Antibody substitutions against a TOBE domain-containing protein

Our target is a TOBE domain-containing protein from Flammeovirga, possibly a single domain of it: MNRFTGIITRIDGQQNIHQLSIQLNDVSFRALIIDHEINPINFSVGDKVGVIFKDSEVFMGKDHIEHISIQNQVSGVIKNIEIGDVLSRVFLETSIGMVSSLISSSSVKRLDFKKGEKACAFIKTNEIILEKI

Our starting antibody Fv, numbered sequentially along each chain, is: VH: EVKLLESGGGLVQPGGSLKLSCAASGFTFSHYMMNWVRQAPGKGLEWIGEIFQASTIINYTPSLKDKFIISRDNAKNTLYLQMIKVRSEDTALYYCVRENVARNALASWGQGTLVTVSA VL: QAVVTQESALTTSPGETVTLTCRSSTGAITDFFGINWVQEKPDHLFTGLIGGTSIRIPGVPARFSGSLIGDKAALTITGAQTEDEAIYFCALYHNKQWVFGGGTKLTVL

A model of the two together, with the target as the first chain:
């Protein structure tokens, strides 16, 4: 489980669906929030929020990718890899903190991820959970 | 290495004004929220306020709102605290604090600058 | 207005586990992200230890951990060392304000 905090800088959209821009140090995240009819959105620009996403929802690549629809991309240096039979956990040291990713061990081998190398973590906007602070 | 160096403290008479500075180095200053915190002699810590990266939002402890003005100059990597009509209770060490926003943390502190208010 | 309360003083010995607590006047602390722990060493040397209630700031020794225990926030030092003798402040972020506790003086004998 990845847990960070951020500051809401922009809220776009209407009624049921909003996209929030959240600043985490030098990185800007996007999150999709779907309002429930009886629990309207109550986030405001300037609010501090918890930013939470599962390590199983973090994709890994060698570098930032400009021509891809995934909006949340965080570059860093691989600090450690815990290799399992089927799944491996990659720890990426970034400007916002340590990002954890759980991916297939075959992907780790195919991409040749190594401690000390640069890599990029990718997170879809709909996989971000926000909590009021 | 993150460095925060406060300056501008000293002896000031009641009713006077004083502007404190905090010189920042070792990080990209414009990417970080900054805070002022003070500690009066023999007392605990009192948060004065915070300023957002682009100075768009400035929050203060409500009782201090009209006594202090926080500002920043991102081109000079400097945080400021303007003190207005100081009183004896404003005697304290004043600390510049860089916030780590991703961790919601008052992470890096300067050494403080002493303001002494006496007649 | 929130008032944050801490033990005024605690004494421990090297190698012991000690827990400092932090309580809010507004009720139980349930915010998983709003608690900070800050260490003051002699001559007013302040260092952040824990942010976001449980997240160790980089460079802080692993013996320091933050948590919520019952209604309170807690700083636990597992295997205290003599250099851990200091004053420890908790801070609560609430309603766009930081509110500090009074600090706990930890003595390591």
């Amino acid at each position: 489980m990845n847990r960070f905090t951020g500051i809401i800088t922009r809220i776009d959209g209407q009624q049921n669906i909003h996209q929030l821009s959240i600043q985490l140090n030098d990185v800007s995240f996007r999150a999709l929030i779907i309002d429930h009819e009886i629990n309207p959105i109550n986030f405001s620009v300037g609010d501090k929020v918890g930013v939470i996403f599962k390590d199983s929802e973090v994709f890994m690549g060698k570098d930032h990718i400009e021509h891809i629809s995934i909006q949340n991309q965080v570059s860093g240096v691989i600090k450690n890899i815990e290799i399992g039979d089927v799944l491996s956990r990659v720890f990426l040291e970034t400007s916002i903190g340590m990002v954890s990713s759980l991916i297939s061990s075959s992907s780790v081998k195919r991409l040749d991820f190594k401690k000390g190398e640069k890599a990029c973590a990718f997170i879809k906007t709909n996989e971000i959970i926000l909590e009021k602070i | 290495e993150v460095k925060l160096l406060e300056s501008g403290g000293g002896l000031v008479q009641p009713g006077g004004s004083l502007k404190l500075s905090c010189a920042a180095s070792g990080f990209t200053f414009s990417h970080y929220m900054m805070n002022w915190v003070r500690q009066a002699p023999g007392k605990g810590l009192e948060w004065i306020g915070e300023i957002f990266q682009a100075s768009t939002i400035i929050n203060y402890t409500p009782s201090l709102k009209d006594k202090f003005i926080i500002s920043r100059d991102n081109a000079k990597n400097t945080l400021y605290l303007q003190m207005i009509k100081v009183r004896s209770e404003d005697t304290a060490l004043y600390y510049c604090v860089r916030e780590n926003v991703a961790r919601n943390a008052l992470a890096s502190w300067g050494q403080g600058t002493l303001v002494t208010v006496s007649a | 207005q929130a008032v944050v309360t801490q033990e005024s003083a605690l004494t421990t010995s090297p190698g012991e586990t000690v827990t400092l607590t932090c309580r809010s006047s507004t009720g139980a602390i349930t915010d998983f992200f709003g608690i900070n722990w800050v260490q003051e060493k002699p001559d007013h040397l302040f260092t952040g230890l824990i942010g976001g209630t449980s997240i160790r700031i980089p460079g802080v020794p692993a013996r320091f951990s933050g948590s919520l225990i019952g209604d309170k926030a807690a700083l636990t030092i597992t295997g205290a060392q003599t250099e851990d003798e200091a004053i420890y402040f908790c801070a609560l972020y609430h309603n766009k304000q930081w509110v500090f506790g009074g600090g706990t003086k930890l003595t390591v004998l």

The structures and effects we discuss all come from computer predictions, and none has been checked in the laboratory.

We begin with heavy I57→V + heavy R103→Y + heavy N104→P. Heavy I57, in CDR-H2, rests on target G46. In CDR-H3, R103 grazes target T5, I96, G97 and M98, while N104 lies against target T5 and hydrogen-bonds to T5 and K48. This mutant is predicted to bind far worse than the starting antibody, and no reliable binding arrangement emerges. Proline may distort the loop, but we cannot separate the three substitutions.

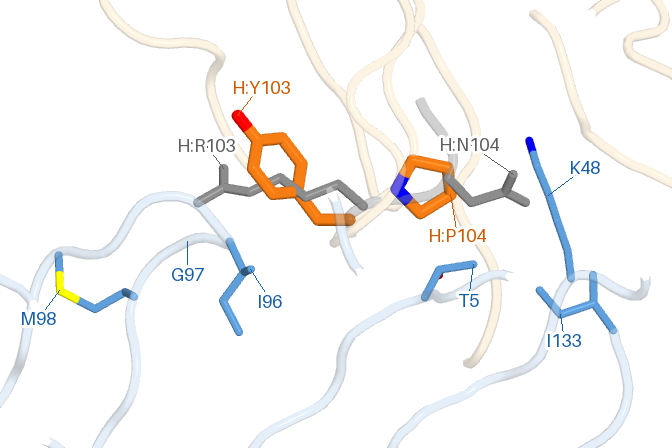
Heavy N104→P and R103→Y near target T5, K48 and I96, with old side chains in gray, new ones in orange and target residues in blue. Here and below, any dashes link polar atoms that lie close in one sampled model; the text goes by what most predictions agree on, which may be fewer bonds.

Next comes heavy M33→F, in CDR-H1, where the methionine sits against target I7 and K48. The substitution is expected to hurt badly, and the antibody's placement becomes uncertain. Both side chains are hydrophobic, but methionine can bend around its neighbors, and a rigid ring probably fits this space less well.

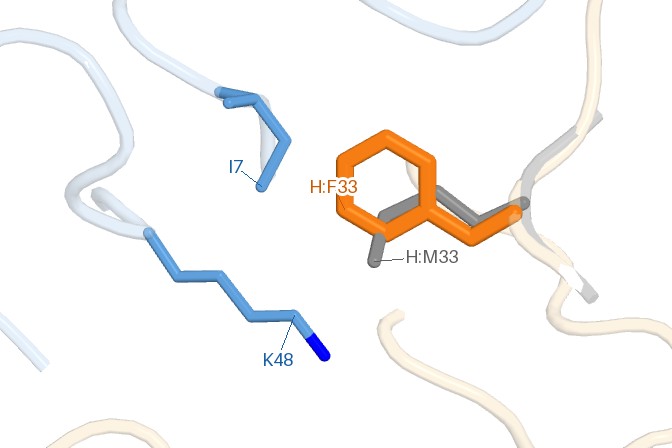
Heavy M33→F beside target I7 and K48.

Now take heavy A102→Y. This CDR-H3 alanine makes a backbone-to-backbone hydrogen bond with target T5, also hydrogen-bonds to target N25, and touches I96. Tyrosine is predicted to destabilize the complex severely, leaving no trustworthy structure to inspect. With the main chain so close to the target, there is probably little room for a large side chain.

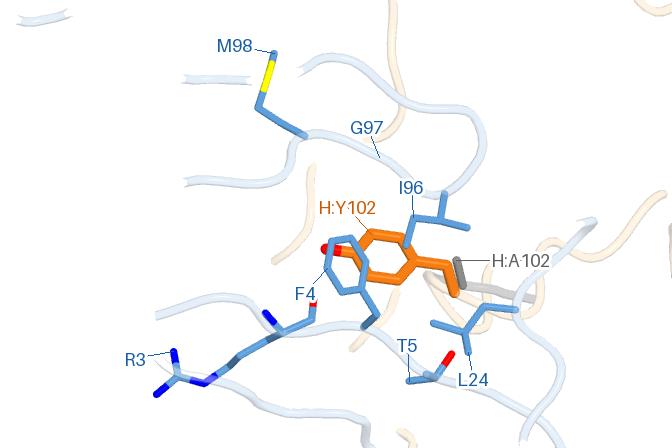
Heavy A102→Y, overlaid on the earlier design's pose, near target T5, L24 and I96.

Heavy N104→G changes, on its own, the asparagine that contacts target T5 and K48. The mutant is predicted to bind much worse, and it settles into no dependable position. Glycine removes the side chain and frees the backbone, so the cost may come from lost packing on target T5, a floppier CDR-H3, or both.

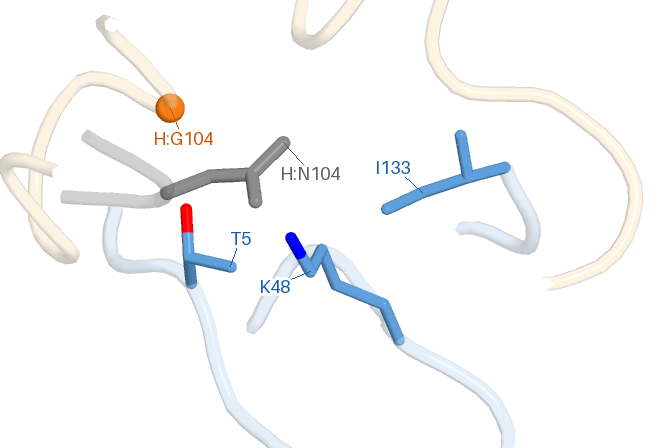
Heavy N104→G with target T5, K48 and I133.

Over on the light chain we have Y93→H, in CDR-L3, where the tyrosine lies against target K48 and I133. Histidine is expected to hurt, and again the docking is uncertain. Its smaller, more polar ring probably does a poorer job of covering the isoleucine and the hydrocarbon stem of the lysine.

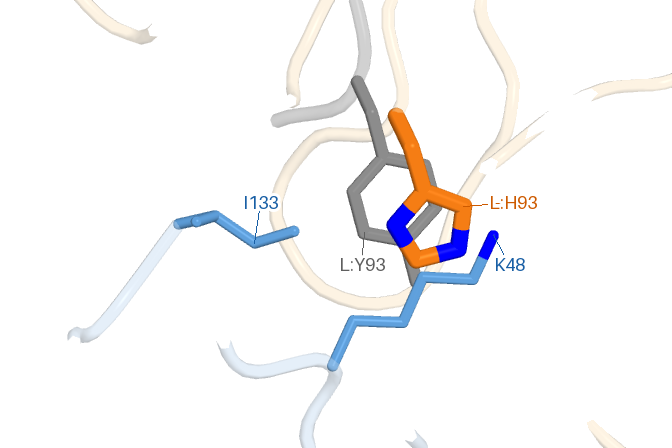
Light Y93→H next to target K48 and I133.

Consider heavy V101→P + heavy A102→D + light D31→M. Heavy V101 packs against target G6 and I7 and, like heavy A102, makes backbone hydrogen bonds involving target T5 and N25. Light D31, in CDR-L1, just brushes target I133. Together the substitutions are predicted to destabilize the complex greatly, and no convincing bound structure appears. Proline lacks a backbone NH to donate, and aspartate brings charge near the hydrophobic target I96. Either could be responsible, though neither is isolated here.

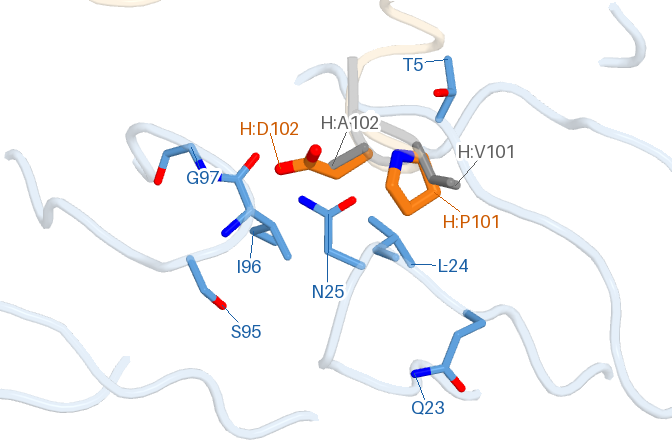
Heavy A102→D and V101→P, superimposed on the earlier design's pose, near target T5, N25 and I96.

Another mutant combines heavy N100→S + heavy R103→N + light F33→L. Heavy N100 hydrogen-bonds to target N25, and heavy R103 is only loosely engaged. Light F33, in CDR-L1, spreads across target R3, T5, G50, I52, E131 and I133. The combination is predicted to bind far worse, with no clear placement on the target. Every side chain gets shorter, so contacts may fall out of reach, but we cannot say which matters.

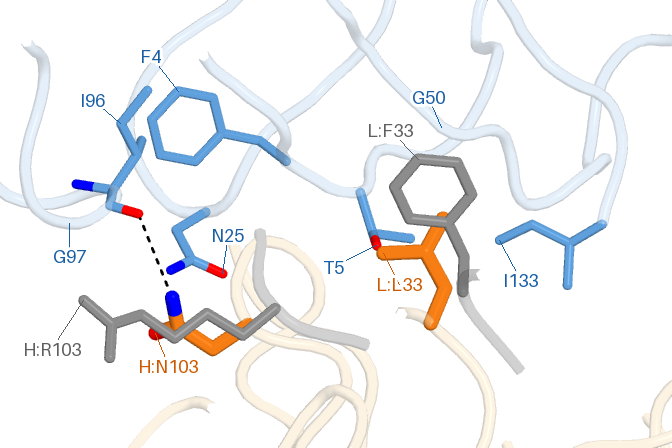
Light F33→L and heavy R103→N around target T5, G50, G97 and I133.

Now heavy V101→I, at the valine that covers target G6 and I7. This substitution is predicted to stabilize the complex substantially, and the mutant becomes the current lead. Isoleucine keeps the backbone hydrogen bonds to target T5 and N25, keeps the packing, and now presses on N25 too. Heavy Y32 gains a hydrogen bond to target D26, although heavy E50 loses its salt bridge to K48. The extra carbon probably fills spare room while preserving valine's branched shape.

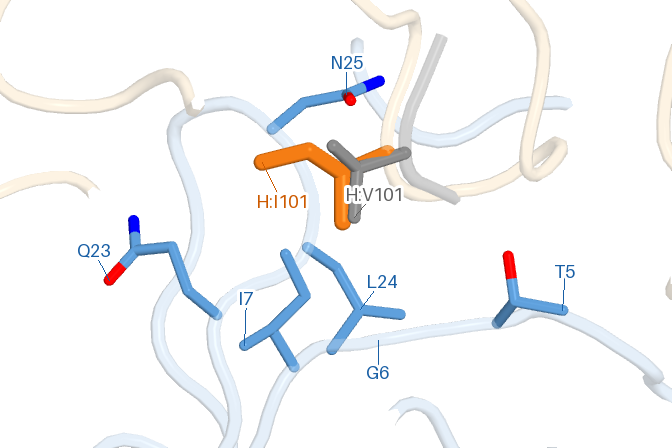
Heavy V101→I among target T5, G6, I7, L24 and N25.

On that background we try heavy F52→I + heavy A102→F + heavy N104→A. F52, in CDR-H2, rests on target I7 and G46, while A102 and N104 both hold target T5. The mutant is expected to hurt greatly relative to the current lead. Heavy I52 keeps only target I7, heavy F102 meets target F4 instead of its former partners, and heavy A104 touches T5 without hydrogen bonding. Some contacts form elsewhere, but CDR-H1 loses its hydrogen bonds to target D26. A second aromatic residue at heavy 102 again suggests crowding, though it has company here.

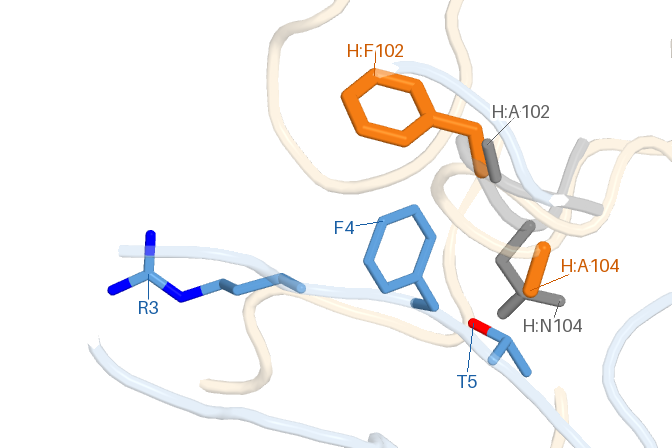
Heavy A102→F and N104→A by target R3, F4 and T5, with the old binder overlaid on the new pose.

Heavy A107→E alters a CDR-H3 residue with no consistent contact with the target. It is predicted to bind better, so we carry it forward alongside heavy I101. The glutamate makes no consistent contact either. Light F33 picks up target F4, while heavy H31 and Y32 lose hydrogen bonds to target D26. These contacts do not explain the gain, which may be an indirect effect on the loop.

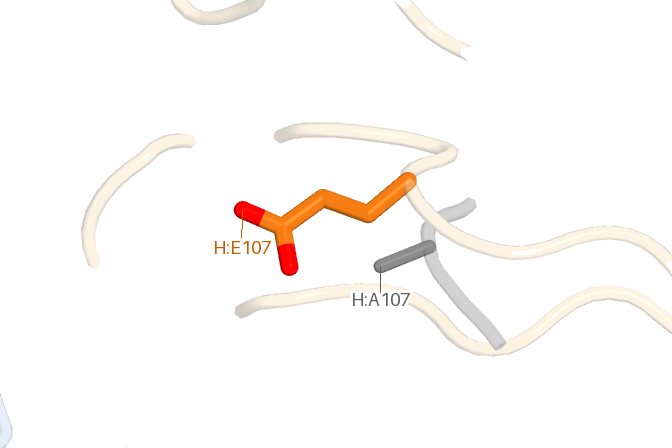
Heavy A107→E, with no target residue near enough to show.

With heavy E99→L we replace a CDR-H3 glutamate that forms a salt bridge with target K48. The substitution is predicted to destabilize the complex, and the current lead stands. Leucine only skims the lysine. Heavy H31 regains a hydrogen bond to target D26, but that apparently cannot make up for removing a negative charge beside K48.

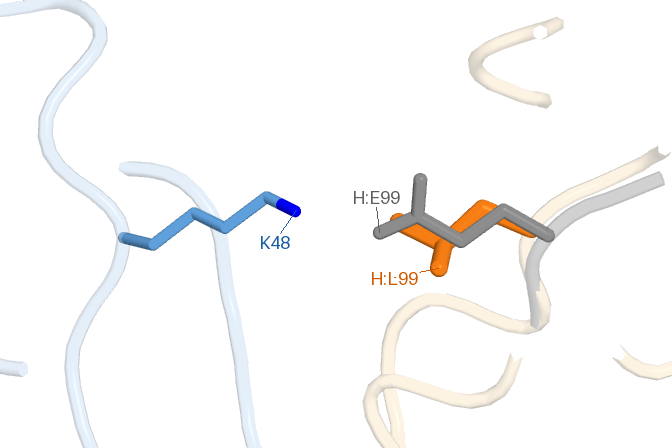
Heavy E99→L facing target K48.

Next is heavy F52→N + heavy R103→Q + light Y93→W. In the current lead, heavy F52 covers target I7 and G46, heavy R103 grazes target G97, and light Y93 leans on target K48. This set is expected to help, and all three substitutions join the current lead. Heavy Q103 hydrogen-bonds to the backbone of target I96, and light W93 reaches both target K48 and I133. Heavy N52 hardly touches target T9, but heavy I57 now packs on I7 and T9, and heavy Q53 bonds to the backbone of target N25. Heavy M33 and N104 lose their contacts with K48. The broader ring and new hydrogen bonds are plausible contributors, but the credit belongs to the set.

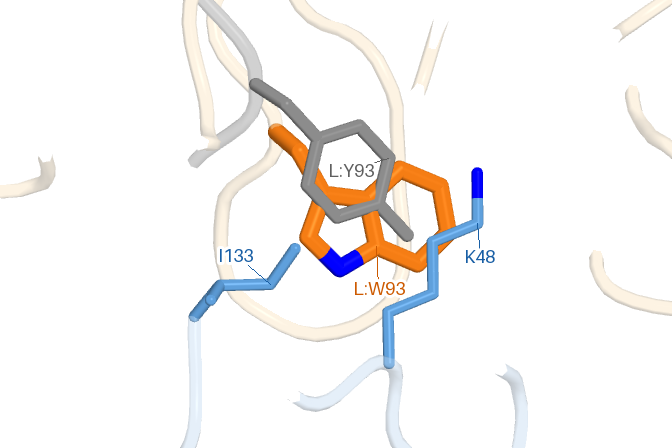
Light Y93→W alongside target K48 and I133.

Heavy E50→P, in CDR-H2, changes the other glutamate paired with target K48. Binding is predicted to stay about the same, so we keep the current lead. Proline has no lasting target contact, and heavy I101 loses some packing, while heavy N104 recovers its hydrogen bond to K48 and heavy Q53 meets target Q23. This salt bridge seems more dispensable than the one from heavy E99, perhaps because other partners compensate.

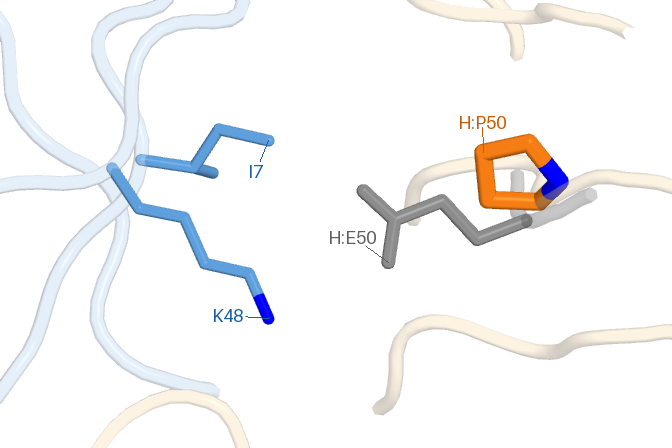
Heavy E50→P near target I7 and K48.

In CDR-H1, heavy Y32→F takes the hydroxyl off a ring that now only brushes target N25. It is expected to make little difference and is not carried forward. Phenylalanine packs against N25, and the hydroxyl probably contributes little in this background.

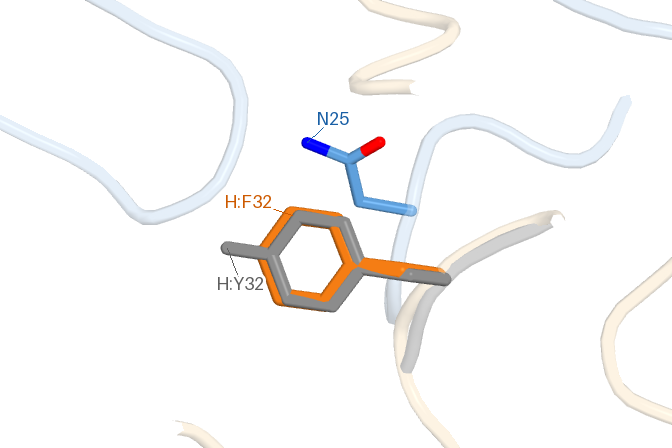
Heavy Y32→F beside target N25.

We also look at light F33→L alone, where the current lead's phenylalanine covers target R3, G50, I52 and I133. The complex is predicted to be about as stable as before, and the phenylalanine stays. Leucine makes only glancing contact with I133, but neighboring light F32 takes up target R3 and E131, which may offset the loss. So a residue with broad contacts can still be replaceable.

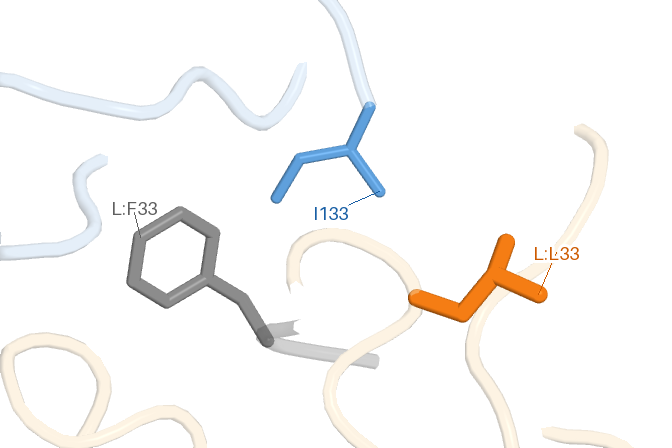
Light F33→L near target I133, with the old binder superimposed on the new pose.

Now take heavy N52→T + heavy I101→M + heavy N104→S. N52 is at the fringe of target T9, I101 nestles among target T5, G6, I7, L24, N25 and K48, and N104 rests on T5. This mutant is predicted to bind much worse than the current lead. Heavy T52 gains target I7, but heavy M101 loses the packing on target L24, N25 and K48, and heavy S104 scarcely reaches T5. Heavy M33 shifts from target I7 to K48. A looser CDR-H3 fit is a likely cause, though no substitution is isolated.

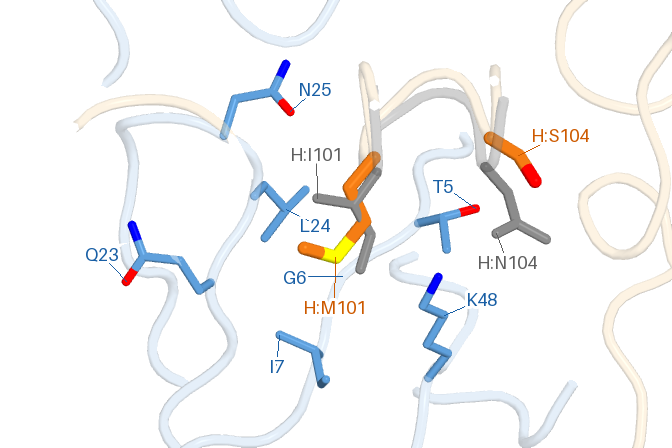
Heavy I101→M and N104→S with target T5, I7, L24, N25 and K48.

The best design overall therefore carries heavy F52→N + heavy V101→I + heavy R103→Q + heavy A107→E + light Y93→W. It is predicted to bind far better than the start, with a confidently modelled interface.

Its sequence is: VH: EVKLLESGGGLVQPGGSLKLSCAASGFTFSHYMMNWVRQAPGKGLEWIGEINQASTIINYTPSLKDKFIISRDNAKNTLYLQMIKVRSEDTALYYCVRENIAQNALESWGQGTLVTVSA VL: QAVVTQESALTTSPGETVTLTCRSSTGAITDFFGINWVQEKPDHLFTGLIGGTSIRIPGVPARFSGSLIGDKAALTITGAQTEDEAIYFCALWHNKQWVFGGGTKLTVL

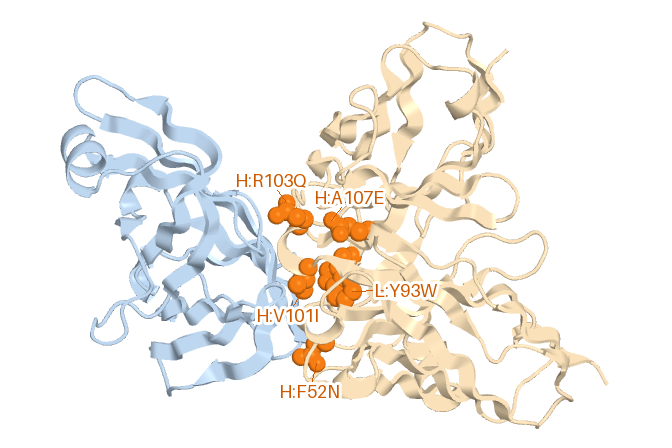
The whole final complex, with the target in pale blue, the antibody in pale orange and the changed side chains as orange spheres.

So what does this target want? The predictions favor a CDR-H3 whose backbone lies close against target T5 and N25. That means a branched hydrophobic side chain at heavy 101, with isoleucine ahead of valine, a small alanine at heavy 102, and asparagine retained at heavy 104. They also favor flexible methionine at heavy 33 against target I7, and glutamate at heavy 99 opposite target K48.

Around that core, they favor a large aromatic ring at light 93 over target K48 and I133. Tryptophan there, asparagine at heavy 52 and glutamine at heavy 103 are supported as a group, while glutamate at heavy 107 is expected to help without direct contact. Heavy N100 bonding to target N25 and light K96 pairing with target D47 persist, though neither is changed alone. Heavy 32, heavy 50 and light 33 each tolerate the replacement tried singly.

The predictions argue against bulky rings at heavy 33 or 102, glycine at heavy 104, histidine at light 93, and giving up the negative charge at heavy 99.